The target is the minor curlin subunit from Pseudomonas.

Target sequence: MNTPTAALLCLLALCVSAGVRADDLMENDDLAPNSADLGELPPPVGQQALIDQNGQVNLALLSQNGQSLLGKIVQSGSNQEAYILQQGSDLMALITQNGSGNAASITQTGSHNRAQISQNGNNNDASIEQAGTGLQSAVSQSGNGMSVSVKQYR

Starting binder: SNKVRFERKGGDYIEIELSNLDDEEIIEIIREALERLEEEDEKVIIPIIFPDGNKIKLKFQVQ

Modelled complex:
């Protein structure tokens, strides 16, 4: 029996690193969106989930449900946590963490949304929640012990 | 920690909470920058530099 409807593409990626050897470095030579302007990029093709972890005890969770989704998590250091949840279409989320003990979370629901978190330092906490259409926000933290929560609704 | 809430005329809104935001002047600066996003510019960048060298940068844009 064929179920021809609703091929629900749910991409779930869970990565935990412990005792990792430093053998691969992420190139910063324009291979993927950086901290510049995610809003200038065209819709993603399909579902793309990229996780690059270097260091020890970094946790990354990326959950995608929908179409034209890009989620990317880059962690360098130790004891960091990153979460991306995307539900909808034409959504982009980027988390970059450098240091230790940082935590970041992006939740996107709807369409045509862009969110970016960049953390450089230690024990920083950041979250972005977007629900709606055409929302763009970015948070950049440099230092230690900072907490930022951004919520956008449209 | 203090919150900044700003509701735009289109019925959407932005809420920001910072744990290190103890200064009411900083809260008002953030609120005024968000109001500019609705009226004049499609993009707002809010850099916050603390005396201890900590930095936060917020960016918001409307399509």
């Amino acid at each position: 029996m064929n179920t021809p409807t609703a091929a629900l593409l749910c991409l779930l990626a869970l990565c935990v690193s412990a005792g990792v050897r430093a053998d691969d470095l992420m190139e910063n030579d324009d291979l993927a969106p950086n901290s510049a302007d995610l809003g200038e990029l065209p819709p993603p093709v399909g579902q793309q989930a990229l996780i690059d972890q270097n260091g020890q005890v970094n946790l990354a969770l990326l959950s995608q449900n929908g179409q034209s989704l890009l989620g990317k998590i880059v962690q360098s250091g130790s004891n960091q946590e990153a979460y991306i949840l995307q539900q909808g279409s034409d959504l982009m989320a980027l988390i970059t963490q450098n240091g230790s003990g940082n935590a970041a979370s992006i939740t996107q629901t709807g369409s045509h949304n862009r969110a970016q978190i960049s953390q450089n330092g230690n024990n920083n906490d950041a979250s972005i929640e977007q629900a709606g259409t055409g929302l763009q926000s970015a948070v950049s933290q440099s230092g230690n012990g900072m907490s930022v929560s951004v919520k956008q609704y449209r | 920690s203090n919150k900044v809430r700003f509701e735009r005329k289109g019925g959407d809104y932005i809420e920001i909470e910072l744990s290190n935001l103890d200064d009411e002047e900083i809260i008002e600066i953030i609120r005024e920058a968000l109001e500019r996003l609705e009226e004049e510019d499609e993009k707002v960048i809010i850099p916050i530099i603390f005396p201890d060298g900590n930095k936060i940068k917020l960016k918001f844009q409307v399509q």

Every structure and outcome below was computed, and none has been tested at the bench.

## Step 1: Asp12→Glu

The binder's Asp12 lay against the target's Arg154 and formed a salt bridge with it. The Asp12→Glu variant showed better predicted binding and became the parent for the next change. Glu12 kept the bridge, added a hydrogen bond to the target's Gln152 and touched Leu135. Its extra methylene probably supplied the reach.

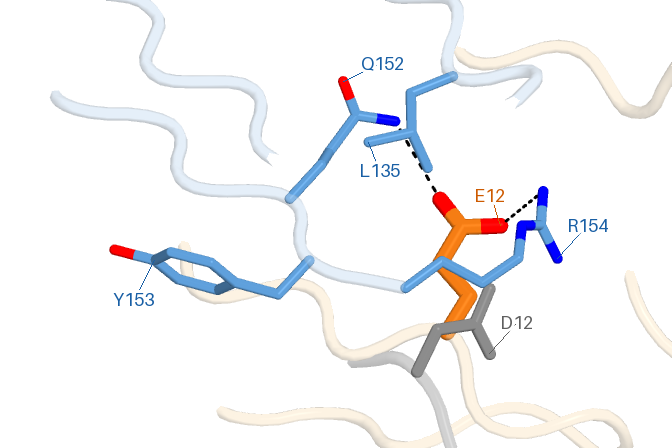
Asp12→Glu near Leu135, Gln152 and Arg154, with the old side chain gray, the new one orange and target residues blue. These views use one predicted model apiece and draw its polar contacts as dashes; the description keeps to bonds found in a majority of the models.

## Step 2: Asn20→Asp

Asn20, in a binder loop, only grazed the target's Gly145. Asn20→Asp was predicted to leave binding about the same, so the parent stayed. Asp20 made no lasting contact, and a charge so peripheral probably mattered little.

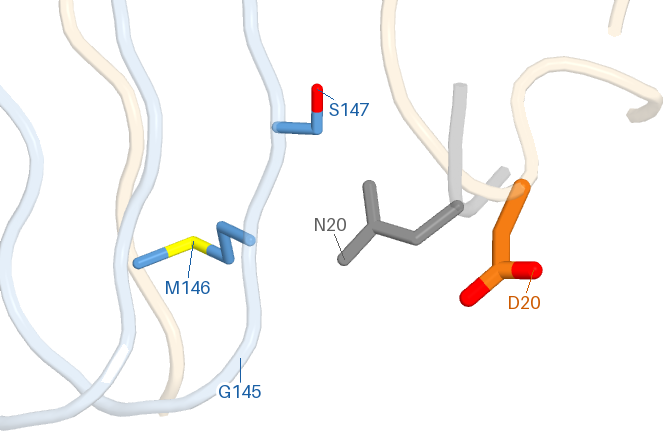
Asn20→Asp beside the target's Gly145, Met146 and Ser147.

## Step 3: Lys43→Glu + Lys59→Asn

The binder's Lys43 formed a salt bridge with the target's Asp37, while Lys59 rested on Ala138 and hydrogen-bonded to it backbone to backbone. With both changed, the target was expected to find the binder a far looser partner, and the pair was dropped. No reliable binding position emerged. Removing positive charge and adding an acid near Asp37 may have caused repulsion, though neither change was tested alone.

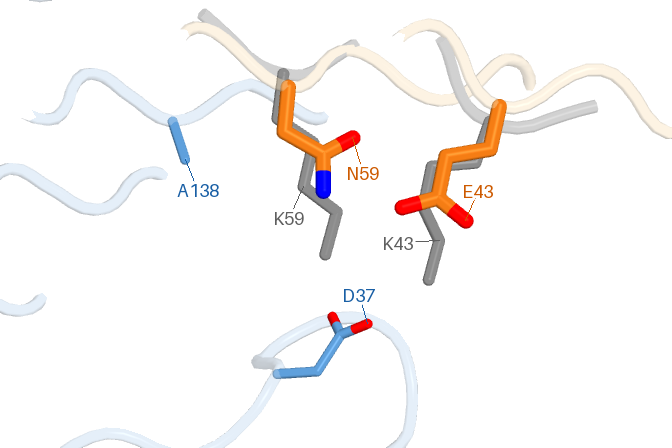
Lys43→Glu + Lys59→Asn laid onto the parent's pose, with the target's Asp37 and Ala138.

## Step 4: Glu12→His + Ser19→Lys

Glu12 contacted the target's Leu135, Gln152 and Arg154, and the binder's Ser19 hydrogen-bonded to Ser147. Following these changes, the binder was predicted to bind more tightly, and it became the parent.

His12 gave up the salt bridge but kept the bond to Gln152. Lys19 retained the backbone pairing with Ser147 and packed against it. The binder's tail also engaged, with Val62 on the target's Arg154 and Gln63 bonding to Gly134 and Arg154. That may have outweighed the lost bridge and some lost packing elsewhere, but the credit could not be divided.

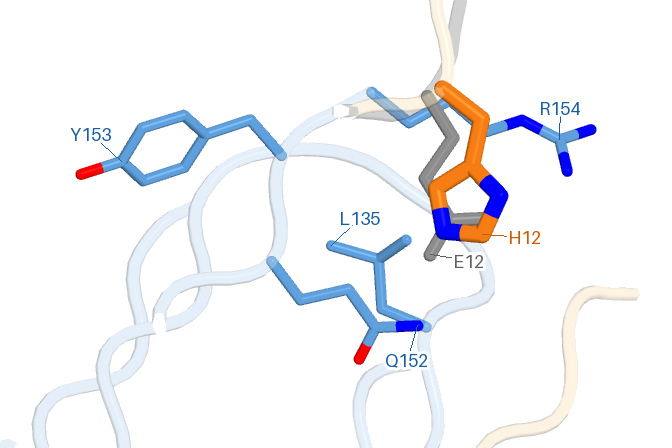
Glu12→His among the target's Leu135, Gln152, Tyr153 and Arg154.

## Step 5: Ile16→Val + Lys55→Thr

The binder's Ile16 brushed the target's Ser149 and Val150, and Lys55 paired its backbone with Ser142. Together the changes seemed to leave predicted affinity higher, and both were carried forward. Those contacts persisted and the binder's Lys43 lost its bridge to Asp37, so contacts did not explain the gain. Threonine favors β-strands, which may have helped.

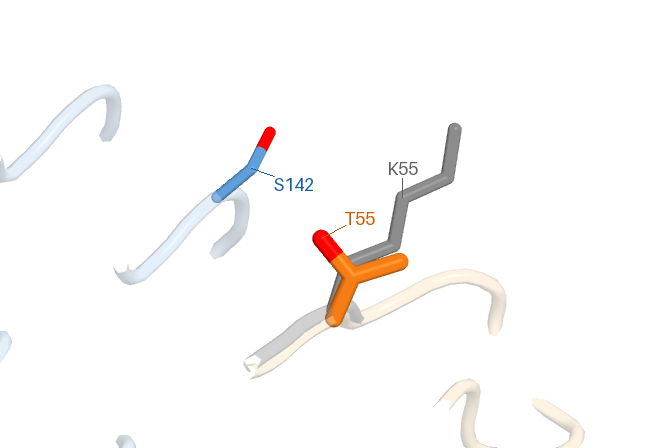
Lys55→Thr opposite the target's Ser142.

## Step 6: Lys57→Ile

The binder's Lys57 held the target's Ser140 through backbone hydrogen bonding. In the model, Lys57→Ile left the binder about as good at binding, and the parent was retained. Ile57 made the same pairing, suggesting that the backbone did the work here.

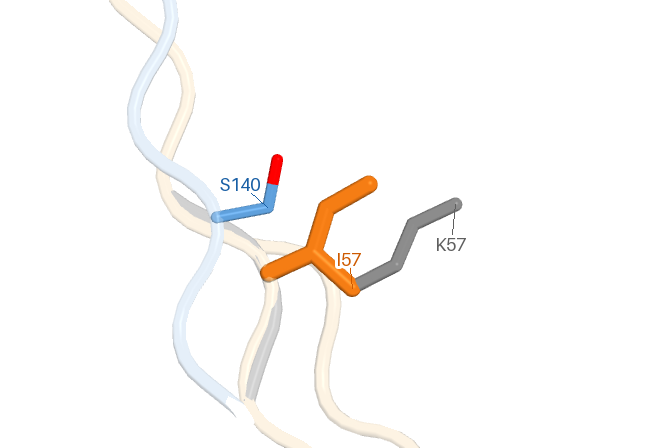
Lys57→Ile opposite the target's Ser140.

## Step 7: Gly53→Ser

The binder's Gly53 made only glancing contact with the target's Ser142. The Gly53→Ser variant showed far poorer predicted binding and was discarded. It had no dependable pose, a collapse that so faint a contact could not explain. Glycine allows backbone angles that other residues resist, and the binder may have needed them here.

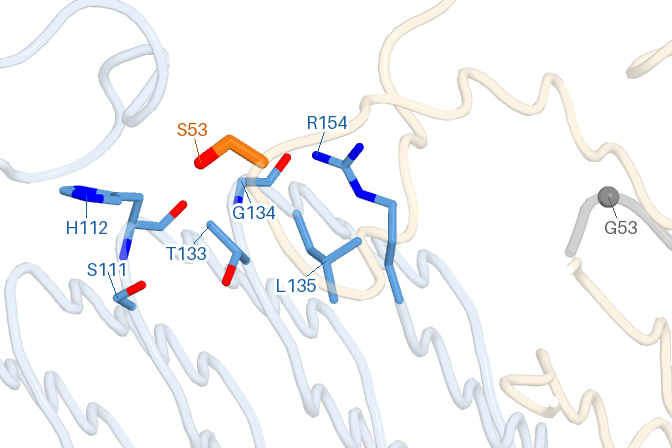
Gly53→Ser laid onto the parent's pose, with the target's His112, Gly134, Leu135 and Arg154 among the residues drawn.

## Step 8: Phe60→Met

The binder's Phe60 sat against the target's Val150. Phe60→Met was predicted to weaken binding, so phenylalanine stayed. Met60 still touched Val150 and also reached Gln152. A flat, rigid ring probably filled this hydrophobic space better than a flexible chain, despite the added contact.

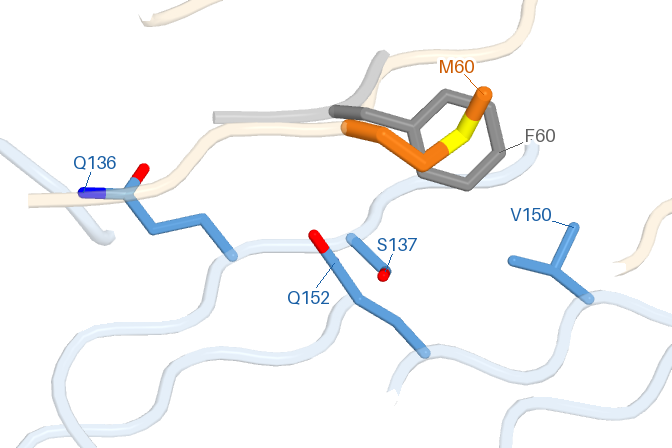
Phe60→Met near the target's Val150 and Gln152.

## Step 9: Tyr13→Asp + Gln61→Asn

The binder's Tyr13 and Gln61 packed and paired backbones with the target's Tyr153 and Gln136, respectively. Gln61 also had a backbone bond to Gln152. The changes were expected to make the binder a much looser partner and were rejected.

Both pairings survived, but the Gln152 bond went, and the binder's Val62 left Arg154. Aspartate and asparagine are poor strand formers, and aspartate offers Tyr153 little surface, so either change could have been responsible.

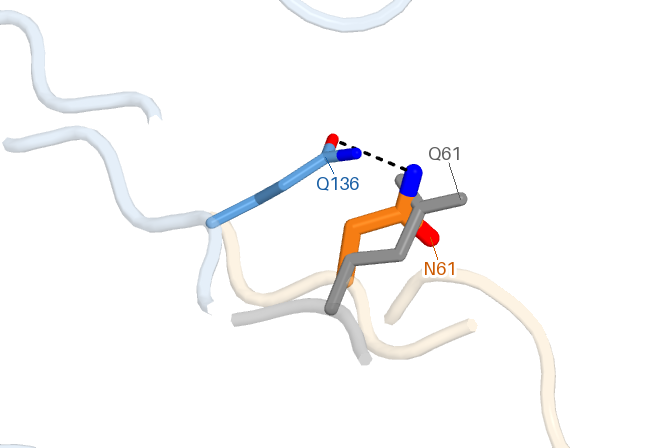
Gln61→Asn beside the target's Gln136.

## Step 10: Asn54→Thr

The binder's Asn54 nestled against the target's Gly143 and Met146 and hydrogen-bonded to the backbone of Asn144. After Asn54→Thr, the binder was predicted to bind less tightly, and the parent stood. Thr54 kept the packing but lost the hydrogen bond, which probably depended on the reach and shape of asparagine's amide.

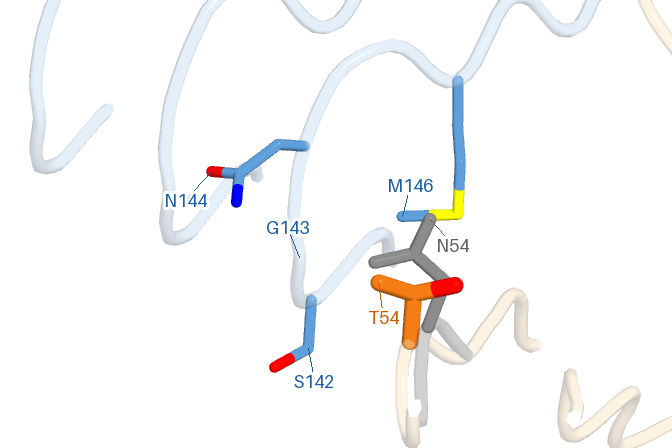
Asn54→Thr beside the target's Gly143, Asn144 and Met146.

## Step 11: Glu15→Asp + Asn54→Glu

The binder's Glu15 met the target's Lys151 through backbone pairing, packing and a salt bridge, while Asn54 bonded to Asn144. These changes left computed affinity far lower and were not kept.

The binder shifted on the target. Asp15 now paired with Ser140, Glu54 bridged to Arg154, and the binder's tail lost its hold. Shortening one side chain and replacing the other's amide with an acid may have undermined the original alignment.

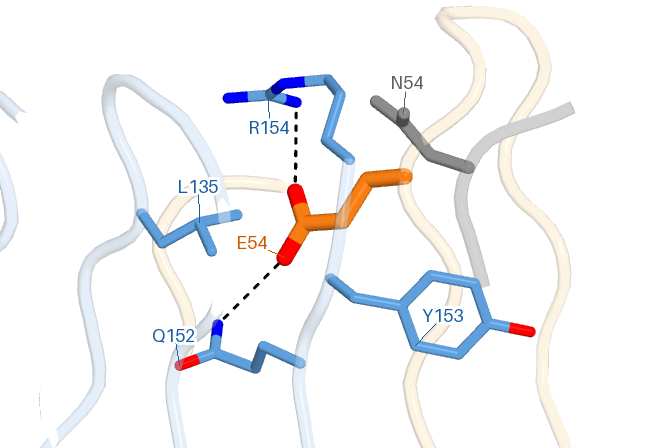
Asn54→Glu with the parent laid onto the new pose, near the target's Leu135, Gln152 and Arg154.

## Step 12: Glu17→Ser + Lys19→Gln

The binder's Glu17 and Lys19 paired backbones with the target's Ser149 and Ser147, and Lys19 also leaned on Ser147. In the model, the changes left the binder worse at binding, so neither was adopted. Those contacts remained, though the binder's distant Val62 came off Arg154. Nothing local accounted for the decline.

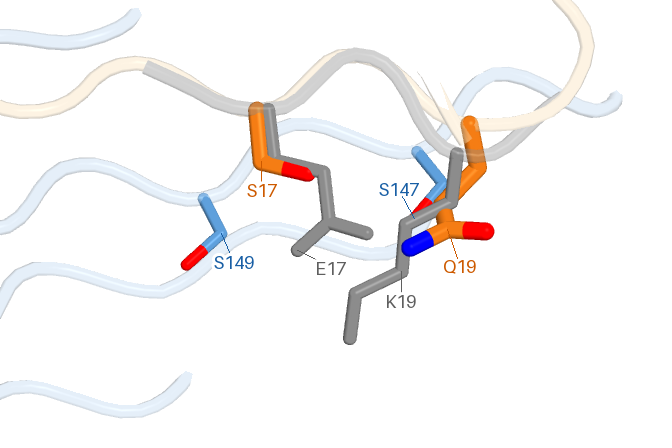
Glu17→Ser + Lys19→Gln opposite the target's Ser149 and Ser147.

## Step 13: Gln61→Ala + Gln63→Met

The binder's Gln61 lay on the target's Gln136, with backbone bonds to it and to Gln152. The terminal Gln63 bonded through its backbone to Gly134 and Arg154. The double variant showed better predicted binding and took over as parent.

Ala61 kept only the pairing with Gln136. Met63 kept the pairing with Gly134 and settled among the target's Gly39, His112, Arg114, Gly134 and Gln136, while the binder's Lys59 also reached Gln136. Burying a long nonpolar side chain plausibly helped, perhaps with alanine making room.

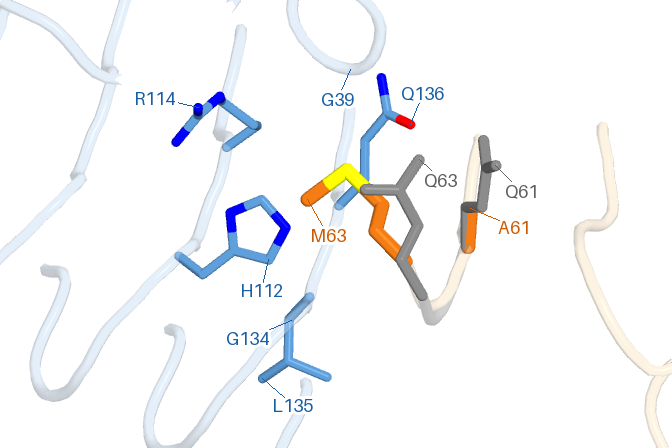
Gln61→Ala + Gln63→Met with the target's Gly39, His112, Arg114, Gly134 and Gln136.

## Step 14: Val16→Leu + Met63→Gln

The binder's Val16 skimmed the target's Ser149 and Val150, and Met63 filled the patch around His112 and Arg114. The pair of changes was predicted to weaken binding greatly and was set aside.

Gln63 lost most of that packing. Leu16 still made only light contact, but its binder neighbors suffered: Ile14 left the target's Gln152, and Glu15 lost its bridge to Lys151. Since earlier parents had tolerated Gln63, leucine's bulk may have shared the blame.

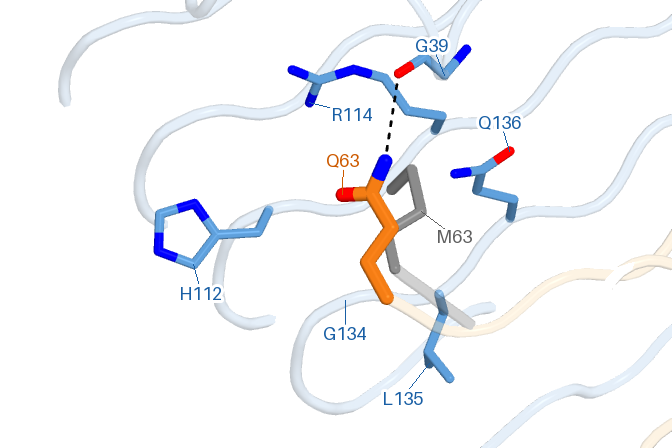
Met63→Gln near the target's Gly39, His112, Arg114 and Gly134.

## Step 15: Lys57→Ile + Val62→Arg

The binder's Lys57 paired with the target's Ser140, and Val62 rested on Arg154. With these changes, the target was expected to find the binder a far looser partner, so the parent stayed.

Ile57 kept its pairing, but Arg62 put a positive charge beside Arg154, and the binder's Glu15 lost its salt bridge. Lys57→Ile alone had been roughly neutral in an earlier parent, making arginine the likelier cause.

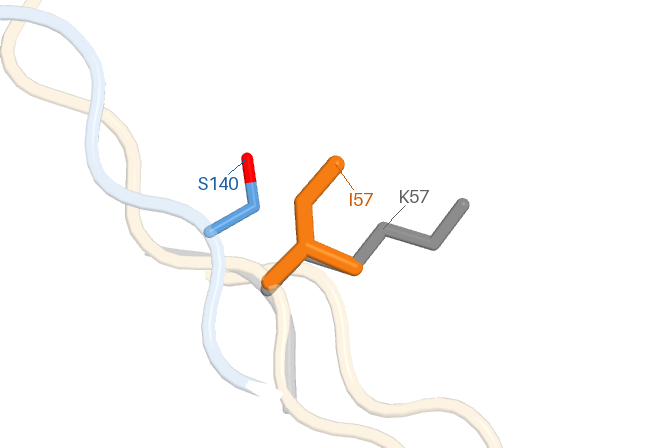
Lys57→Ile beside the target's Ser140.

## Step 16: Val62→Arg + Met63→Asn

The binder's Val62 and Met63 covered the target's Arg154 and the His112 patch, respectively. Following both changes, the binder was predicted to bind much less tightly, and they were dropped. Arg62 scarcely reached Arg154, and Asn63 lost both the packing and the pairing with Gly134. Avoidance of like charge and loss of nonpolar surface may both have loosened the tail.

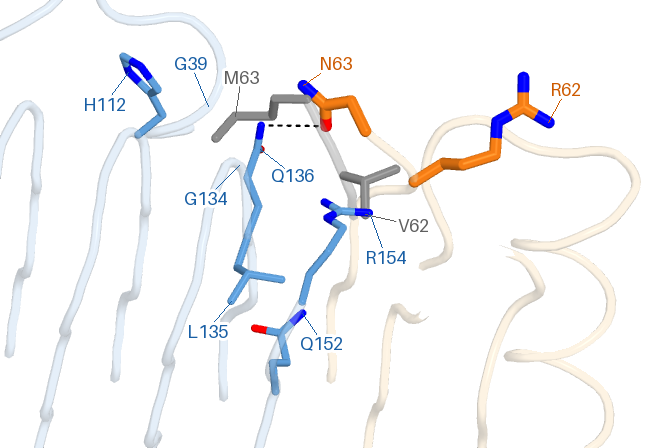
Val62→Arg + Met63→Asn near the target's His112, Gly134 and Arg154.

## The resulting design

The best design came from step 13, with a confidently modelled interface and far better predicted binding than the start. It carried Asp12→His + Ile16→Val + Ser19→Lys + Lys55→Thr + Gln61→Ala + Gln63→Met.

Final binder: SNKVRFERKGGHYIEVELKNLDDEEIIEIIREALERLEEEDEKVIIPIIFPDGNTIKLKFAVM

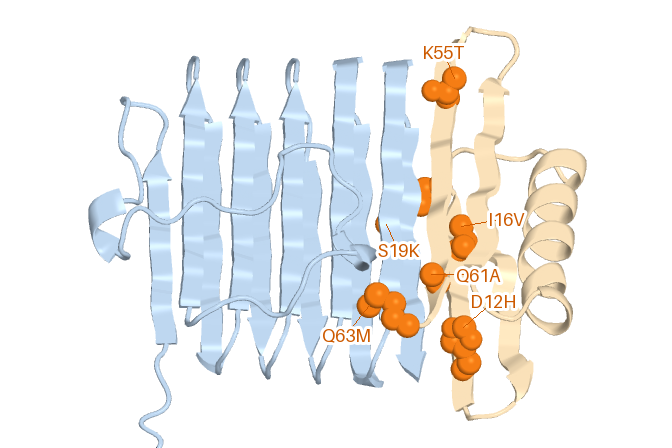
The final complex, with the target pale blue, the binder pale orange and side chains that differ from the start as orange spheres.

## What the target wants

The predictions favored two binder strands pairing backbones with the target: positions 13 to 19 along Tyr153 to Ser147, and positions 55 to 63 along Ser142 to Gly134. Hydrophobic side chains lined this interface, with the binder's Leu18 on Val148, Ile56 on Met146 and Val148, and Leu58 on Val139, though none was varied.

Single changes gave the clearest preferences in the binder: an aromatic ring at 60, asparagine at 54 for the target's Asn144 backbone, glycine at 53, and enough reach at 12 to bond with Gln152. Positions 20 and 57 tolerated the substitutions tried.

Paired changes suggested, less firmly, keeping the binder's Tyr13 against Tyr153, Glu15 against Lys151 and lysines near Asp37. They also favored valine at 16 and 62 and a long nonpolar side chain at 63. The models argued against positive charge beside the target's Arg154, added acid near its Asp37, and short polar replacements in the binder's pairing strands, even where backbone hydrogen bonds survived.